# Shaping a nanobody against a UPF0033 domain

A methionine, set on a helix between two arginines, was the most distinctive residue of this binding site. The target was a UPF0033 domain-containing protein from Actinomycetota, possibly just one domain of it, and the binder was a nanobody of 122 residues.

Target sequence: MSVLDCRGQRCPLPVIALARRLPEVEVGEVVRVLADDPAAANDIPAWCRMRGQEYLGATEVDGSPAFDVRRVS

Starting nanobody: QVQLVESGGGLVQAGGSLRLSCAASGSIASFNGLGWYRQAPGKQRELVAVIFSSGLIEYADSVEGRSTISSDNAKNTVYLQLSSLKPEDTAVYYCNALRLLSRRGPDYYQYWGQGTQVTVSS

Co-folded model of the target and the binder:
């Protein structure tokens, strides 16, 4: 699992960072995005669906929202 | 329940331009993603362009620099301007709208139009 720390960043910056990181990991690997902008909870799943990547869901790490994405292609 | 109807397709010479429109039967302001896909004969459907609710816009590499997606919330319409058209752009173009059903969960709906044919002759 690769961790991408986007706390303190406003949307769309966490999605842009995810889009840049995801091709750098192997297919099947999970990227965990840490983001505290409330809009990330909408943008990240929507991005995954429209771009054909797998959204695994949200969790919390150290009181911060985290979003798990698996590279499919 | 939202219906999407595409228009603006047709036959055009290579190097030409077309503007595709997607009229929605309801408000588009609540969607988390609005986009255009295309499918050429014998190929998989591919993303062309998308607007996310955050304002982020992304284009497929194959149309980067030759396409512009936009939306008009007052008219509930999404547009795709295609320019410098090539025979490889020949496909059925589909409008798509995505609505997430829950925060942080995986559930969603996608609404699809019936498609509009774009044919680019050499």

All structures and binding effects here were computed estimates that would need confirmation by experiment. Residues are numbered sequentially along each chain, not by an antibody convention.

That methionine, Met50, shared its helix with Asp43, Ala46, Trp47, Arg49 and Arg51. Nearby lay a second helix bearing Val15 and Ile16, a loop with Cys11 and Pro12, and a strand with Tyr55. The nanobody approached with its framework and its binding loops CDR2 and CDR3. Each design altered one or two nanobody residues in the parent sequence, meaning the best sequence up to that point.

## 1. Asparagine 96 to tyrosine

The nanobody's Asn96, in CDR3, only grazed the target's Met50. With tyrosine in its place, the complex was predicted to form less readily. No reliable binding pose emerged, perhaps because the aromatic ring needed more room than there was beside the methionine. The swap was dropped.

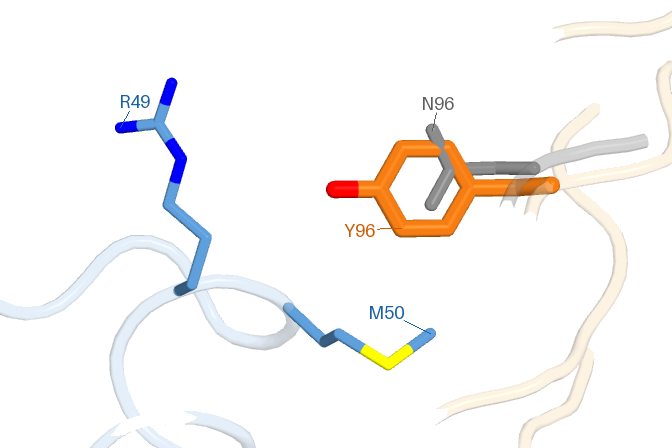
Asparagine 96 to tyrosine near the target's Arg49 and Met50, with the old side chain gray, the new one orange and target residues blue. Here and below, any dashes link polar atoms that lie close in one sampled model; some don't hold up in repeat predictions, and the text doesn't count them.

## 2. Tyrosine 108 to tryptophan

Tyr108 of CDR3 lay against the target's Arg49. The predicted consequence of swapping it for tryptophan was preserved binding. The new ring also rested on Arg49, while the nanobody's Arg104 lost its contacts with the target's Tyr55 and Ala58. Either aromatic face can lie along an arginine, and the larger one apparently added nothing. The parent sequence stayed.

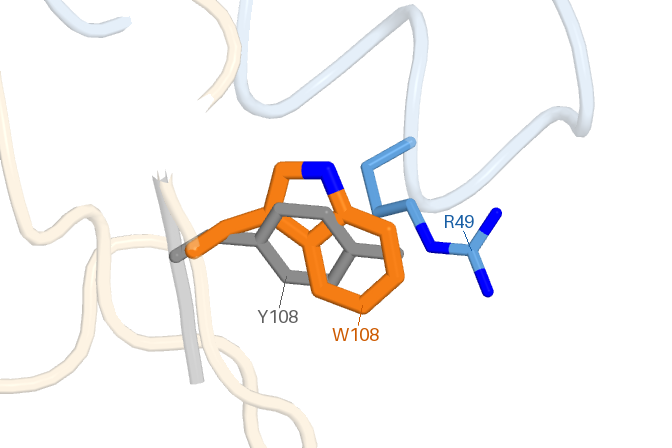
Tyrosine 108 to tryptophan, with the target's Arg49.

## 3. Glutamate 58 to leucine and leucine 98 to valine

Glu58 of CDR2 made a hydrogen bond to the target's Trp47 and a salt bridge with its Arg51. Leu98 of CDR3 sat against the target's Ala46, Arg49 and Met50. Carrying both swaps, the nanobody was expected to attach far less firmly, and it found no dependable pose. Losing polar bonds or shortening a hydrophobic side chain could each have been costly, but this design could not separate them. Neither swap was kept.

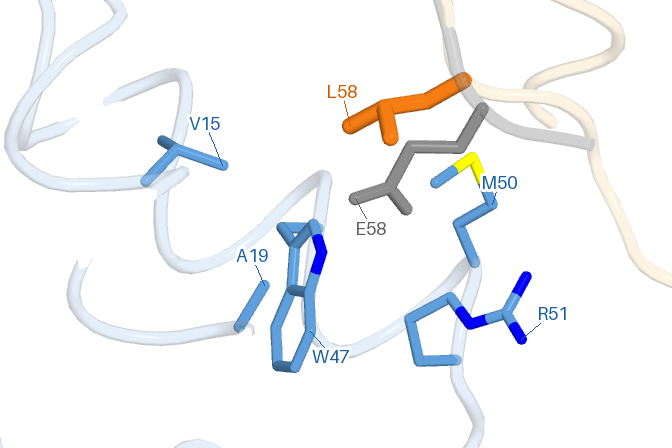
Glutamate 58 to leucine, with the target's Val15, Ala19, Trp47, Met50 and Arg51.

## 4. Glutamine 110 to methionine

Gln110 of CDR3 just brushed the target's Arg49 and Met50. In the model, the methionine variant seemed to bind about as strongly as the parent sequence. Met110 made fuller contact with both residues, but the nanobody's Leu56 left the target's Ile16, and its Arg104 lost the backbone hydrogen bond to Tyr55. Gains and losses may have cancelled, and glutamine was retained.

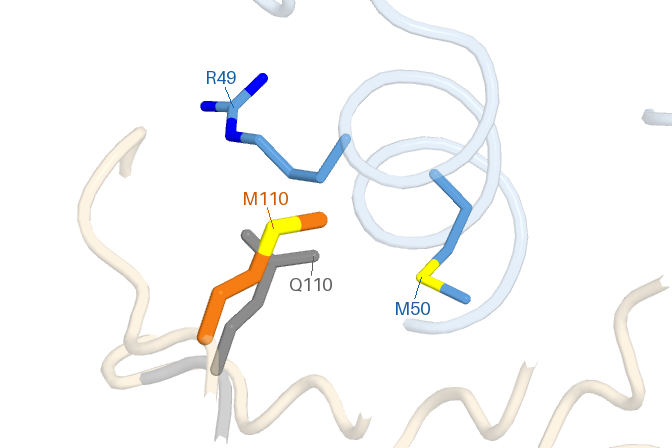
Glutamine 110 to methionine, with the target's Arg49 and Met50.

## 5. Glutamate 58 to isoleucine

This swap alone replaced the nanobody carboxylate that bonded to the target's Trp47 and Arg51. The complex was predicted to form about as readily as before. Ile58 leaned on Trp47 without either polar bond, and the nanobody's Leu56, Leu98 and Arg104 each gave up a contact. Nonpolar contact with the tryptophan may have compensated in this setting, though the contacts did not fully explain the tolerance. Glutamate stayed.

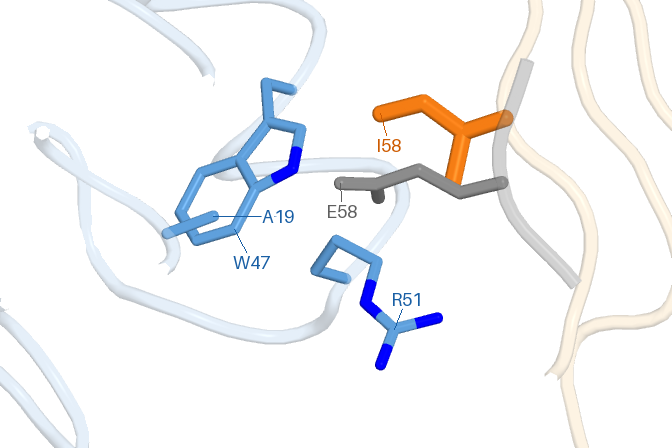
Glutamate 58 to isoleucine, with the target's Ala19, Trp47 and Arg51.

## 6. Leucine 56 to phenylalanine

Leu56 of CDR2 touched the target's Val15 and Ile16. The computed consequence of phenylalanine here was strengthened binding. The ring kept those neighbours and reached the target's Pro12, Ala19 and Trp47, although the nanobody's Arg104 lost its hydrogen bond to Tyr55. This patch was broad and hydrophobic, and a flat ring probably covered it better than leucine could. The design became the parent sequence.

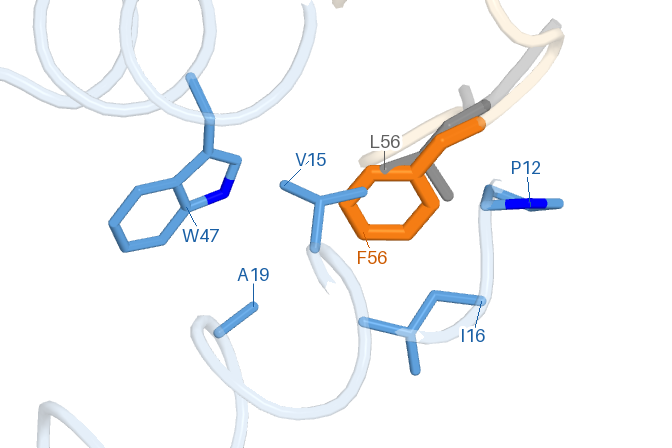
Leucine 56 to phenylalanine, with the target's Pro12, Val15, Ile16, Ala19 and Trp47.

## 7. Phenylalanine 52 to tyrosine

Phe52 of CDR2 rested on the target's Ala46, Trp47 and Met50. Carrying tyrosine, the nanobody was predicted to attach more firmly. Tyr52 stayed on Ala46 and Trp47 but left Met50. The nanobody's Asn32 and Ser53 gained hydrogen bonds to the target's Asn42, while its Phe56 drew away from Trp47 and its Leu100 from Asn42.

The added hydroxyl showed no hydrogen bond of its own to the target, so the benefit may have come indirectly, from a small resettling of the loops. Tyr52 joined Phe56 in the parent sequence.

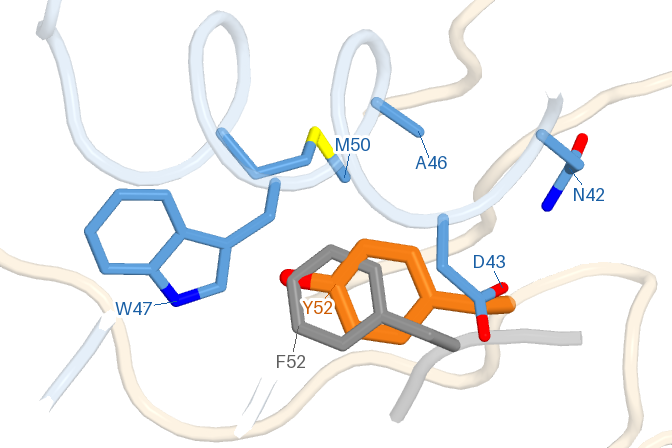
Phenylalanine 52 to tyrosine, with the target's Asn42, Asp43, Ala46, Trp47 and Met50.

## 8. Proline 106 to leucine and tyrosine 109 to aspartate

In CDR3, Pro106 made a backbone hydrogen bond to the target's Arg49, while Tyr109 had no lasting contact with the target. The double variant appeared, by prediction, to bind more strongly than the parent sequence.

Leu106 settled against the target's Tyr55, the nanobody's Gly105 took over the bond to Arg49, and Asp109 stayed out of contact. The nanobody's Tyr52 returned to Met50 and its Leu100 to Asn42, while the hydrogen bonds to Asn42 disappeared. Removing a rigid proline may have let the loop reach the strand, but neither swap could be credited alone. Both were carried forward.

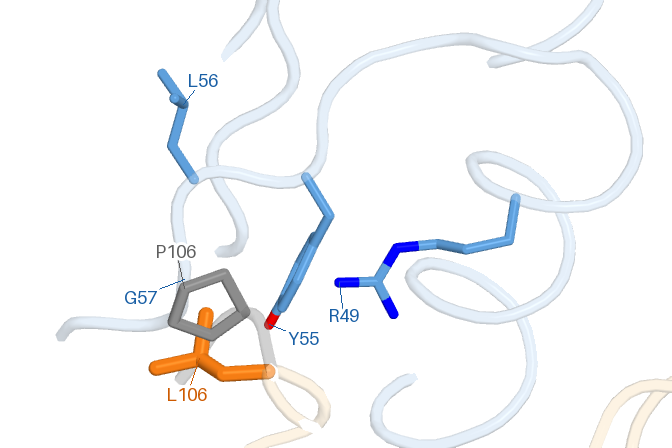
Proline 106 to leucine, with the target's Arg49, Tyr55, Leu56 and Gly57.

## 9. Glutamate 58 to glutamine

In the updated parent sequence, Glu58 hydrogen-bonded to the target's Trp47 and lay against its Arg51 in a salt bridge. With glutamine, the complex was expected to form far less readily. The pose changed, and Gln58 touched and hydrogen-bonded to the target's Asp43 instead.

Glutamine has nearly the shape of glutamate without the charge, which suggested that the salt bridge helped position this version of the nanobody. Isoleucine had been tolerated, but in a different parent sequence. The swap was discarded.

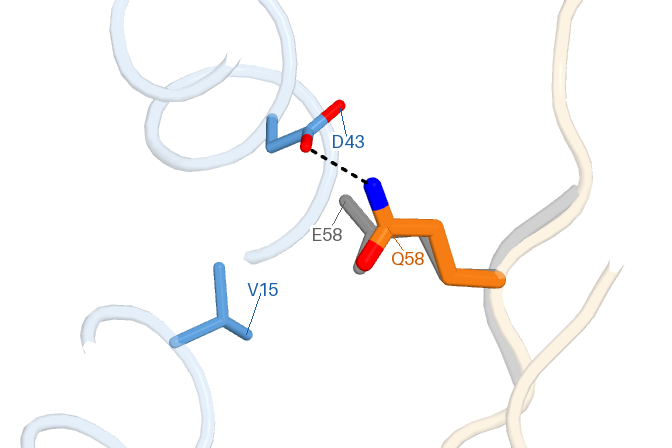
Glutamate 58 to glutamine, with the old binder laid onto the new pose and the target's Val15 and Asp43 drawn.

## 10. Leucine 98 to phenylalanine

The nanobody's Leu98 nestled among the target's Ala46, Arg49 and Met50. The predicted consequence of phenylalanine was greatly weakened binding. The ring kept Ala46 and Arg49 and reached Pro45, but lost Met50. Leucine probably matched this spot in shape, so hydrophobic character alone was not enough. Leu98 remained.

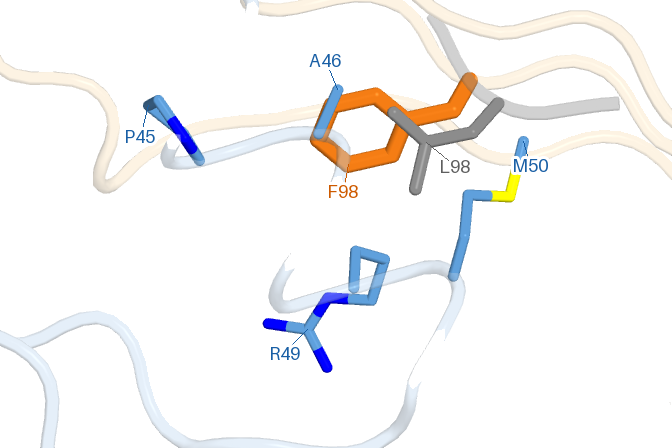
Leucine 98 to phenylalanine, with the target's Pro45, Ala46, Arg49 and Met50.

## 11. Glutamate 58 to leucine

Leucine again replaced the nanobody's link to the target's Trp47 and Arg51, this time with Leu98 intact. Carrying this swap, the nanobody was predicted to attach far less firmly, and no credible pose was found. As with glutamine, the loss of the charge pair was a plausible cause. Whether isoleucine had escaped through its shape or through its earlier parent sequence was unresolved. Glu58 was retained.

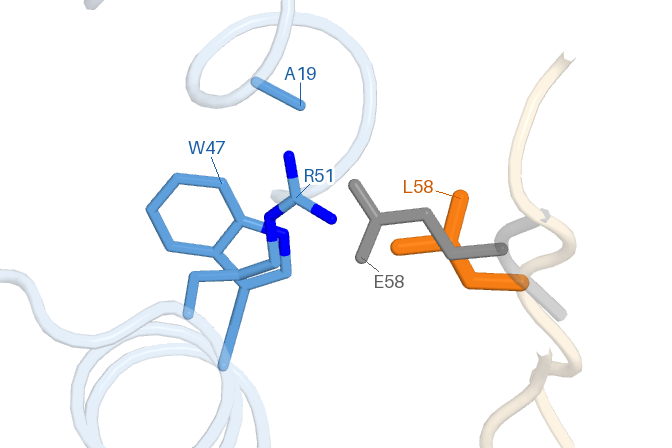
Glutamate 58 to leucine, with the target's Ala19, Trp47 and Arg51.

## 12. Tyrosine 108 to arginine

The ring of the nanobody's Tyr108 still lay along the target's Arg49. The arginine variant seemed, in the model, to bind less strongly than the parent sequence. Arg108 kept the contact but brought two positive charges together. The nanobody's Gly105 also lost its bond to Arg49, and its Leu47 parted from Arg51. Repulsion was the likely cause, since neutral tryptophan had been accepted here. The swap was dropped.

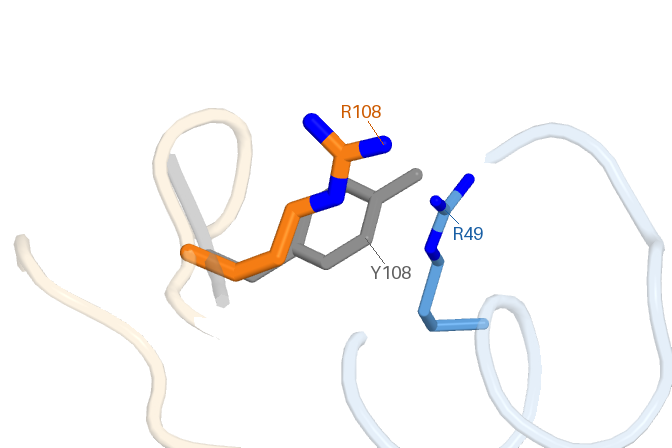
Tyrosine 108 to arginine, with the target's Arg49.

## 13. Glycine 33 to tyrosine

Gly33 of CDR1 made only marginal contact with the target's Met50. With tyrosine there, the complex was computed to form far less readily, and no trustworthy pose resulted. Glycine has no side chain, so it may have left space that the target's helix needed. The parent sequence was unchanged.

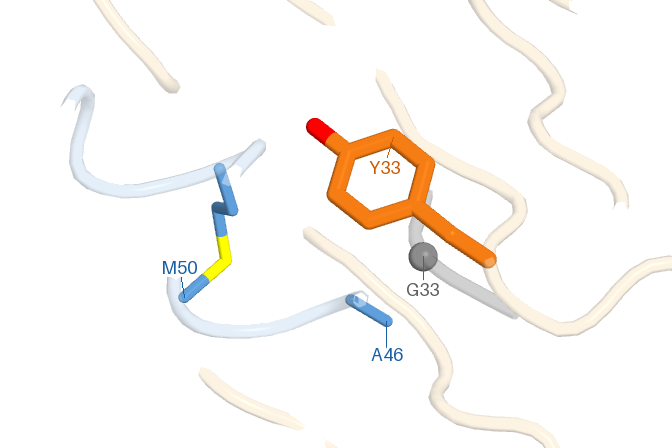
Glycine 33 to tyrosine, with the target's Ala46 and Met50.

## 14. Serine 54 to leucine and asparagine 96 to methionine

Ser54 of CDR2 hydrogen-bonded to the target's Asp43, and the nanobody's Asn96 by now sat against Met50. The expected consequence of the two swaps was weakened binding. Leu54 touched the target's Cys11 in place of that bond, Met96 stayed on Met50, and the nanobody's Glu58 lay less snugly on Arg51 while keeping the salt bridge. Added bulk at either position, or the lost hydrogen bond, might have been responsible. Both swaps were set aside.

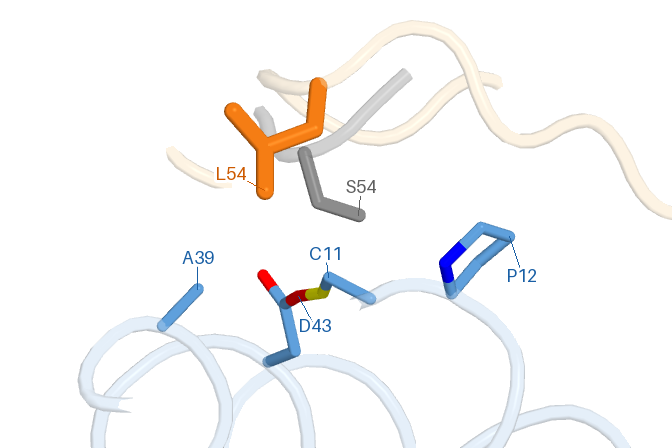
Serine 54 to leucine, with the target's Cys11, Pro12, Ala39 and Asp43.

## 15. Serine 54 to asparagine and asparagine 96 to glycine

The same nanobody positions, facing the target's Asp43 and Met50, received different residues. Carrying this pair, the nanobody was predicted to attach with about equal firmness. In a shifted pose, Asn54 met the target's Ile16 and Gly96 scarcely reached Met50. The nanobody's Tyr52 lost Ala46, and its Phe56 lost Pro12 and Val15.

The contacts did not explain the even result, which did suggest that the bond to Asp43 was not indispensable. The parent sequence stayed.

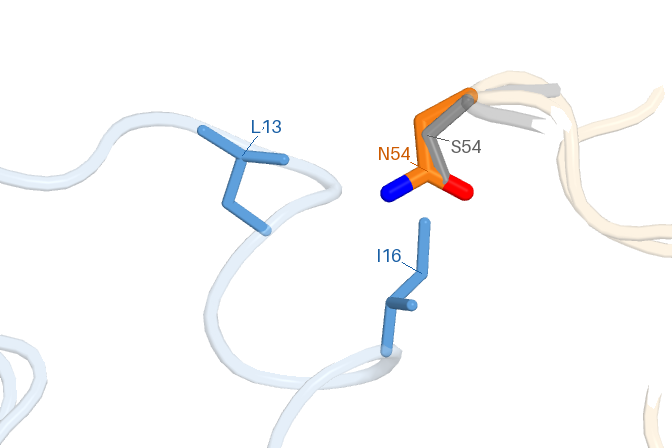
Serine 54 to asparagine, with the old binder laid onto the new pose and the target's Leu13 and Ile16 drawn.

## 16. Serine 54 to tyrosine

Here only the nanobody's Ser54, the hydrogen-bond partner of the target's Asp43, was changed. The modelled variant appeared to bind less strongly than the parent sequence. Tyr54 spread over the target's Cys11, Pro12, Val15 and Asp43, but the hydrogen bond was gone and the nanobody's Phe56 lost Pro12. The two rings may have competed for one patch, so wider contact brought no benefit. Serine was kept.

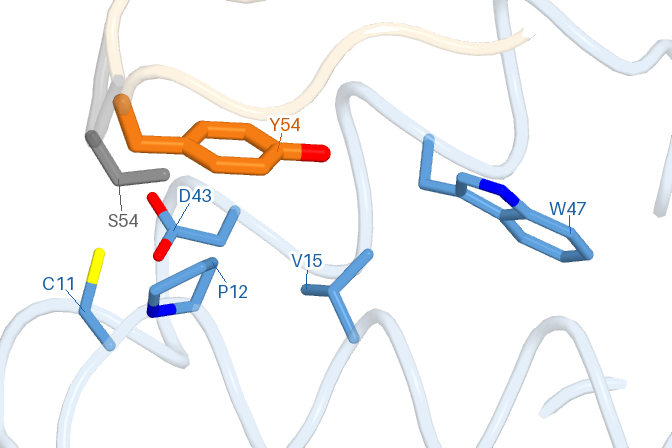
Serine 54 to tyrosine, with the target's Cys11, Pro12, Val15, Asp43 and Trp47.

## 17. Glycine 33 to phenylalanine

The nanobody's Gly33, at the fringe of the target's Met50, received a ring with no hydroxyl. The complex was predicted to form far less readily, again without a reliable pose. The similar results for phenylalanine and tyrosine pointed to the bulk of the ring as the difficulty. Glycine remained.

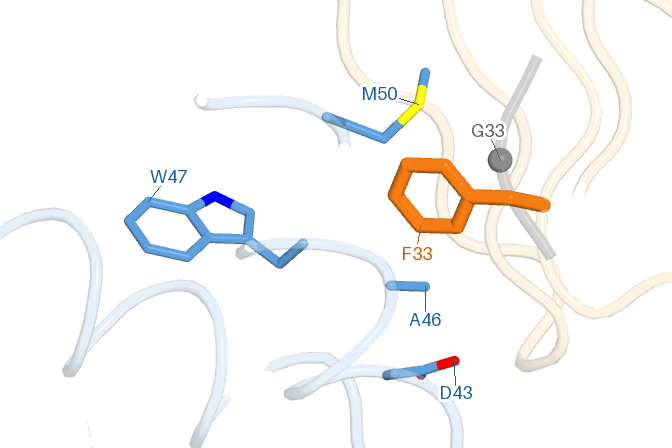
Glycine 33 to phenylalanine, with the target's Asp43, Ala46, Trp47 and Met50.

## 18. Aspartate 107 to glutamate

Asp107 of CDR3 had no persistent contact with the target. The computed consequence of glutamate was preserved binding. Glu107 also stayed clear, and lengthening an unengaged side chain while keeping its charge presumably mattered little. The swap was not adopted.

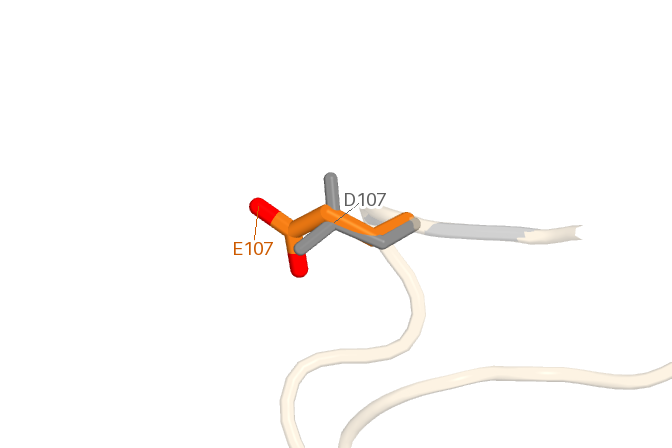
Aspartate 107 to glutamate, with no target residue near enough to be drawn.

## What this target wants from a binder

The best sequence was design 8, which combined leucine 56 to phenylalanine, phenylalanine 52 to tyrosine, proline 106 to leucine and tyrosine 109 to aspartate. It was predicted to bind far better than the starting nanobody, and its interface was modelled with confidence.

Final nanobody: QVQLVESGGGLVQAGGSLRLSCAASGSIASFNGLGWYRQAPGKQRELVAVIYSSGFIEYADSVEGRSTISSDNAKNTVYLQLSSLKPEDTAVYYCNALRLLSRRGLDYDQYWGQGTQVTVSS

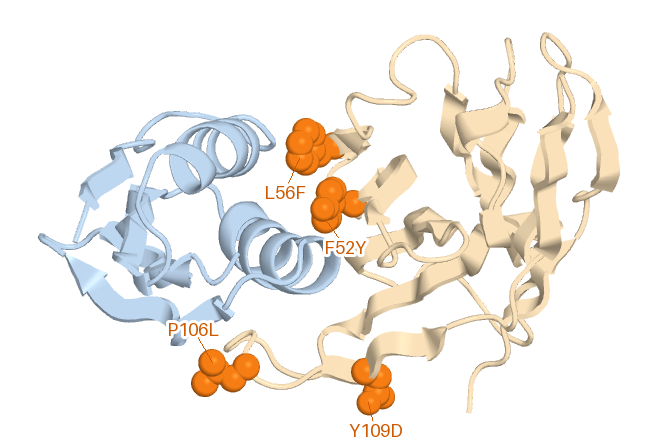
The whole final complex, with the target pale blue, the binder pale orange and the side chains that differ from the start as orange spheres.

The predictions favored a close fit around the target's Met50, supplied by the nanobody's Tyr37, Val50, Tyr52, Asn96 and Leu98, with Tyr37 also hydrogen-bonding to its backbone. They preferred tyrosine at nanobody position 52, leucine at 98, and phenylalanine at 56 to cover the target's Pro12, Val15 and Ile16.

Around that core, they favored glutamate at nanobody position 58 for the target's Trp47 and Arg51, a neutral aromatic ring at 108 for Arg49, and a small polar residue at 54. Leu106, against the target's Tyr55, was favored together with Asp109. The nanobody's Leu47, Leu100 and Gly105 also made contact but were never varied.

The predictions argued against aromatic rings at nanobody positions 33, 54, 96 and 98, against a positive charge at 108, and against replacing Glu58 in the improved sequence. Added bulk was favored on the broad hydrophobic patch, but not at the close-fitting positions beside the methionine.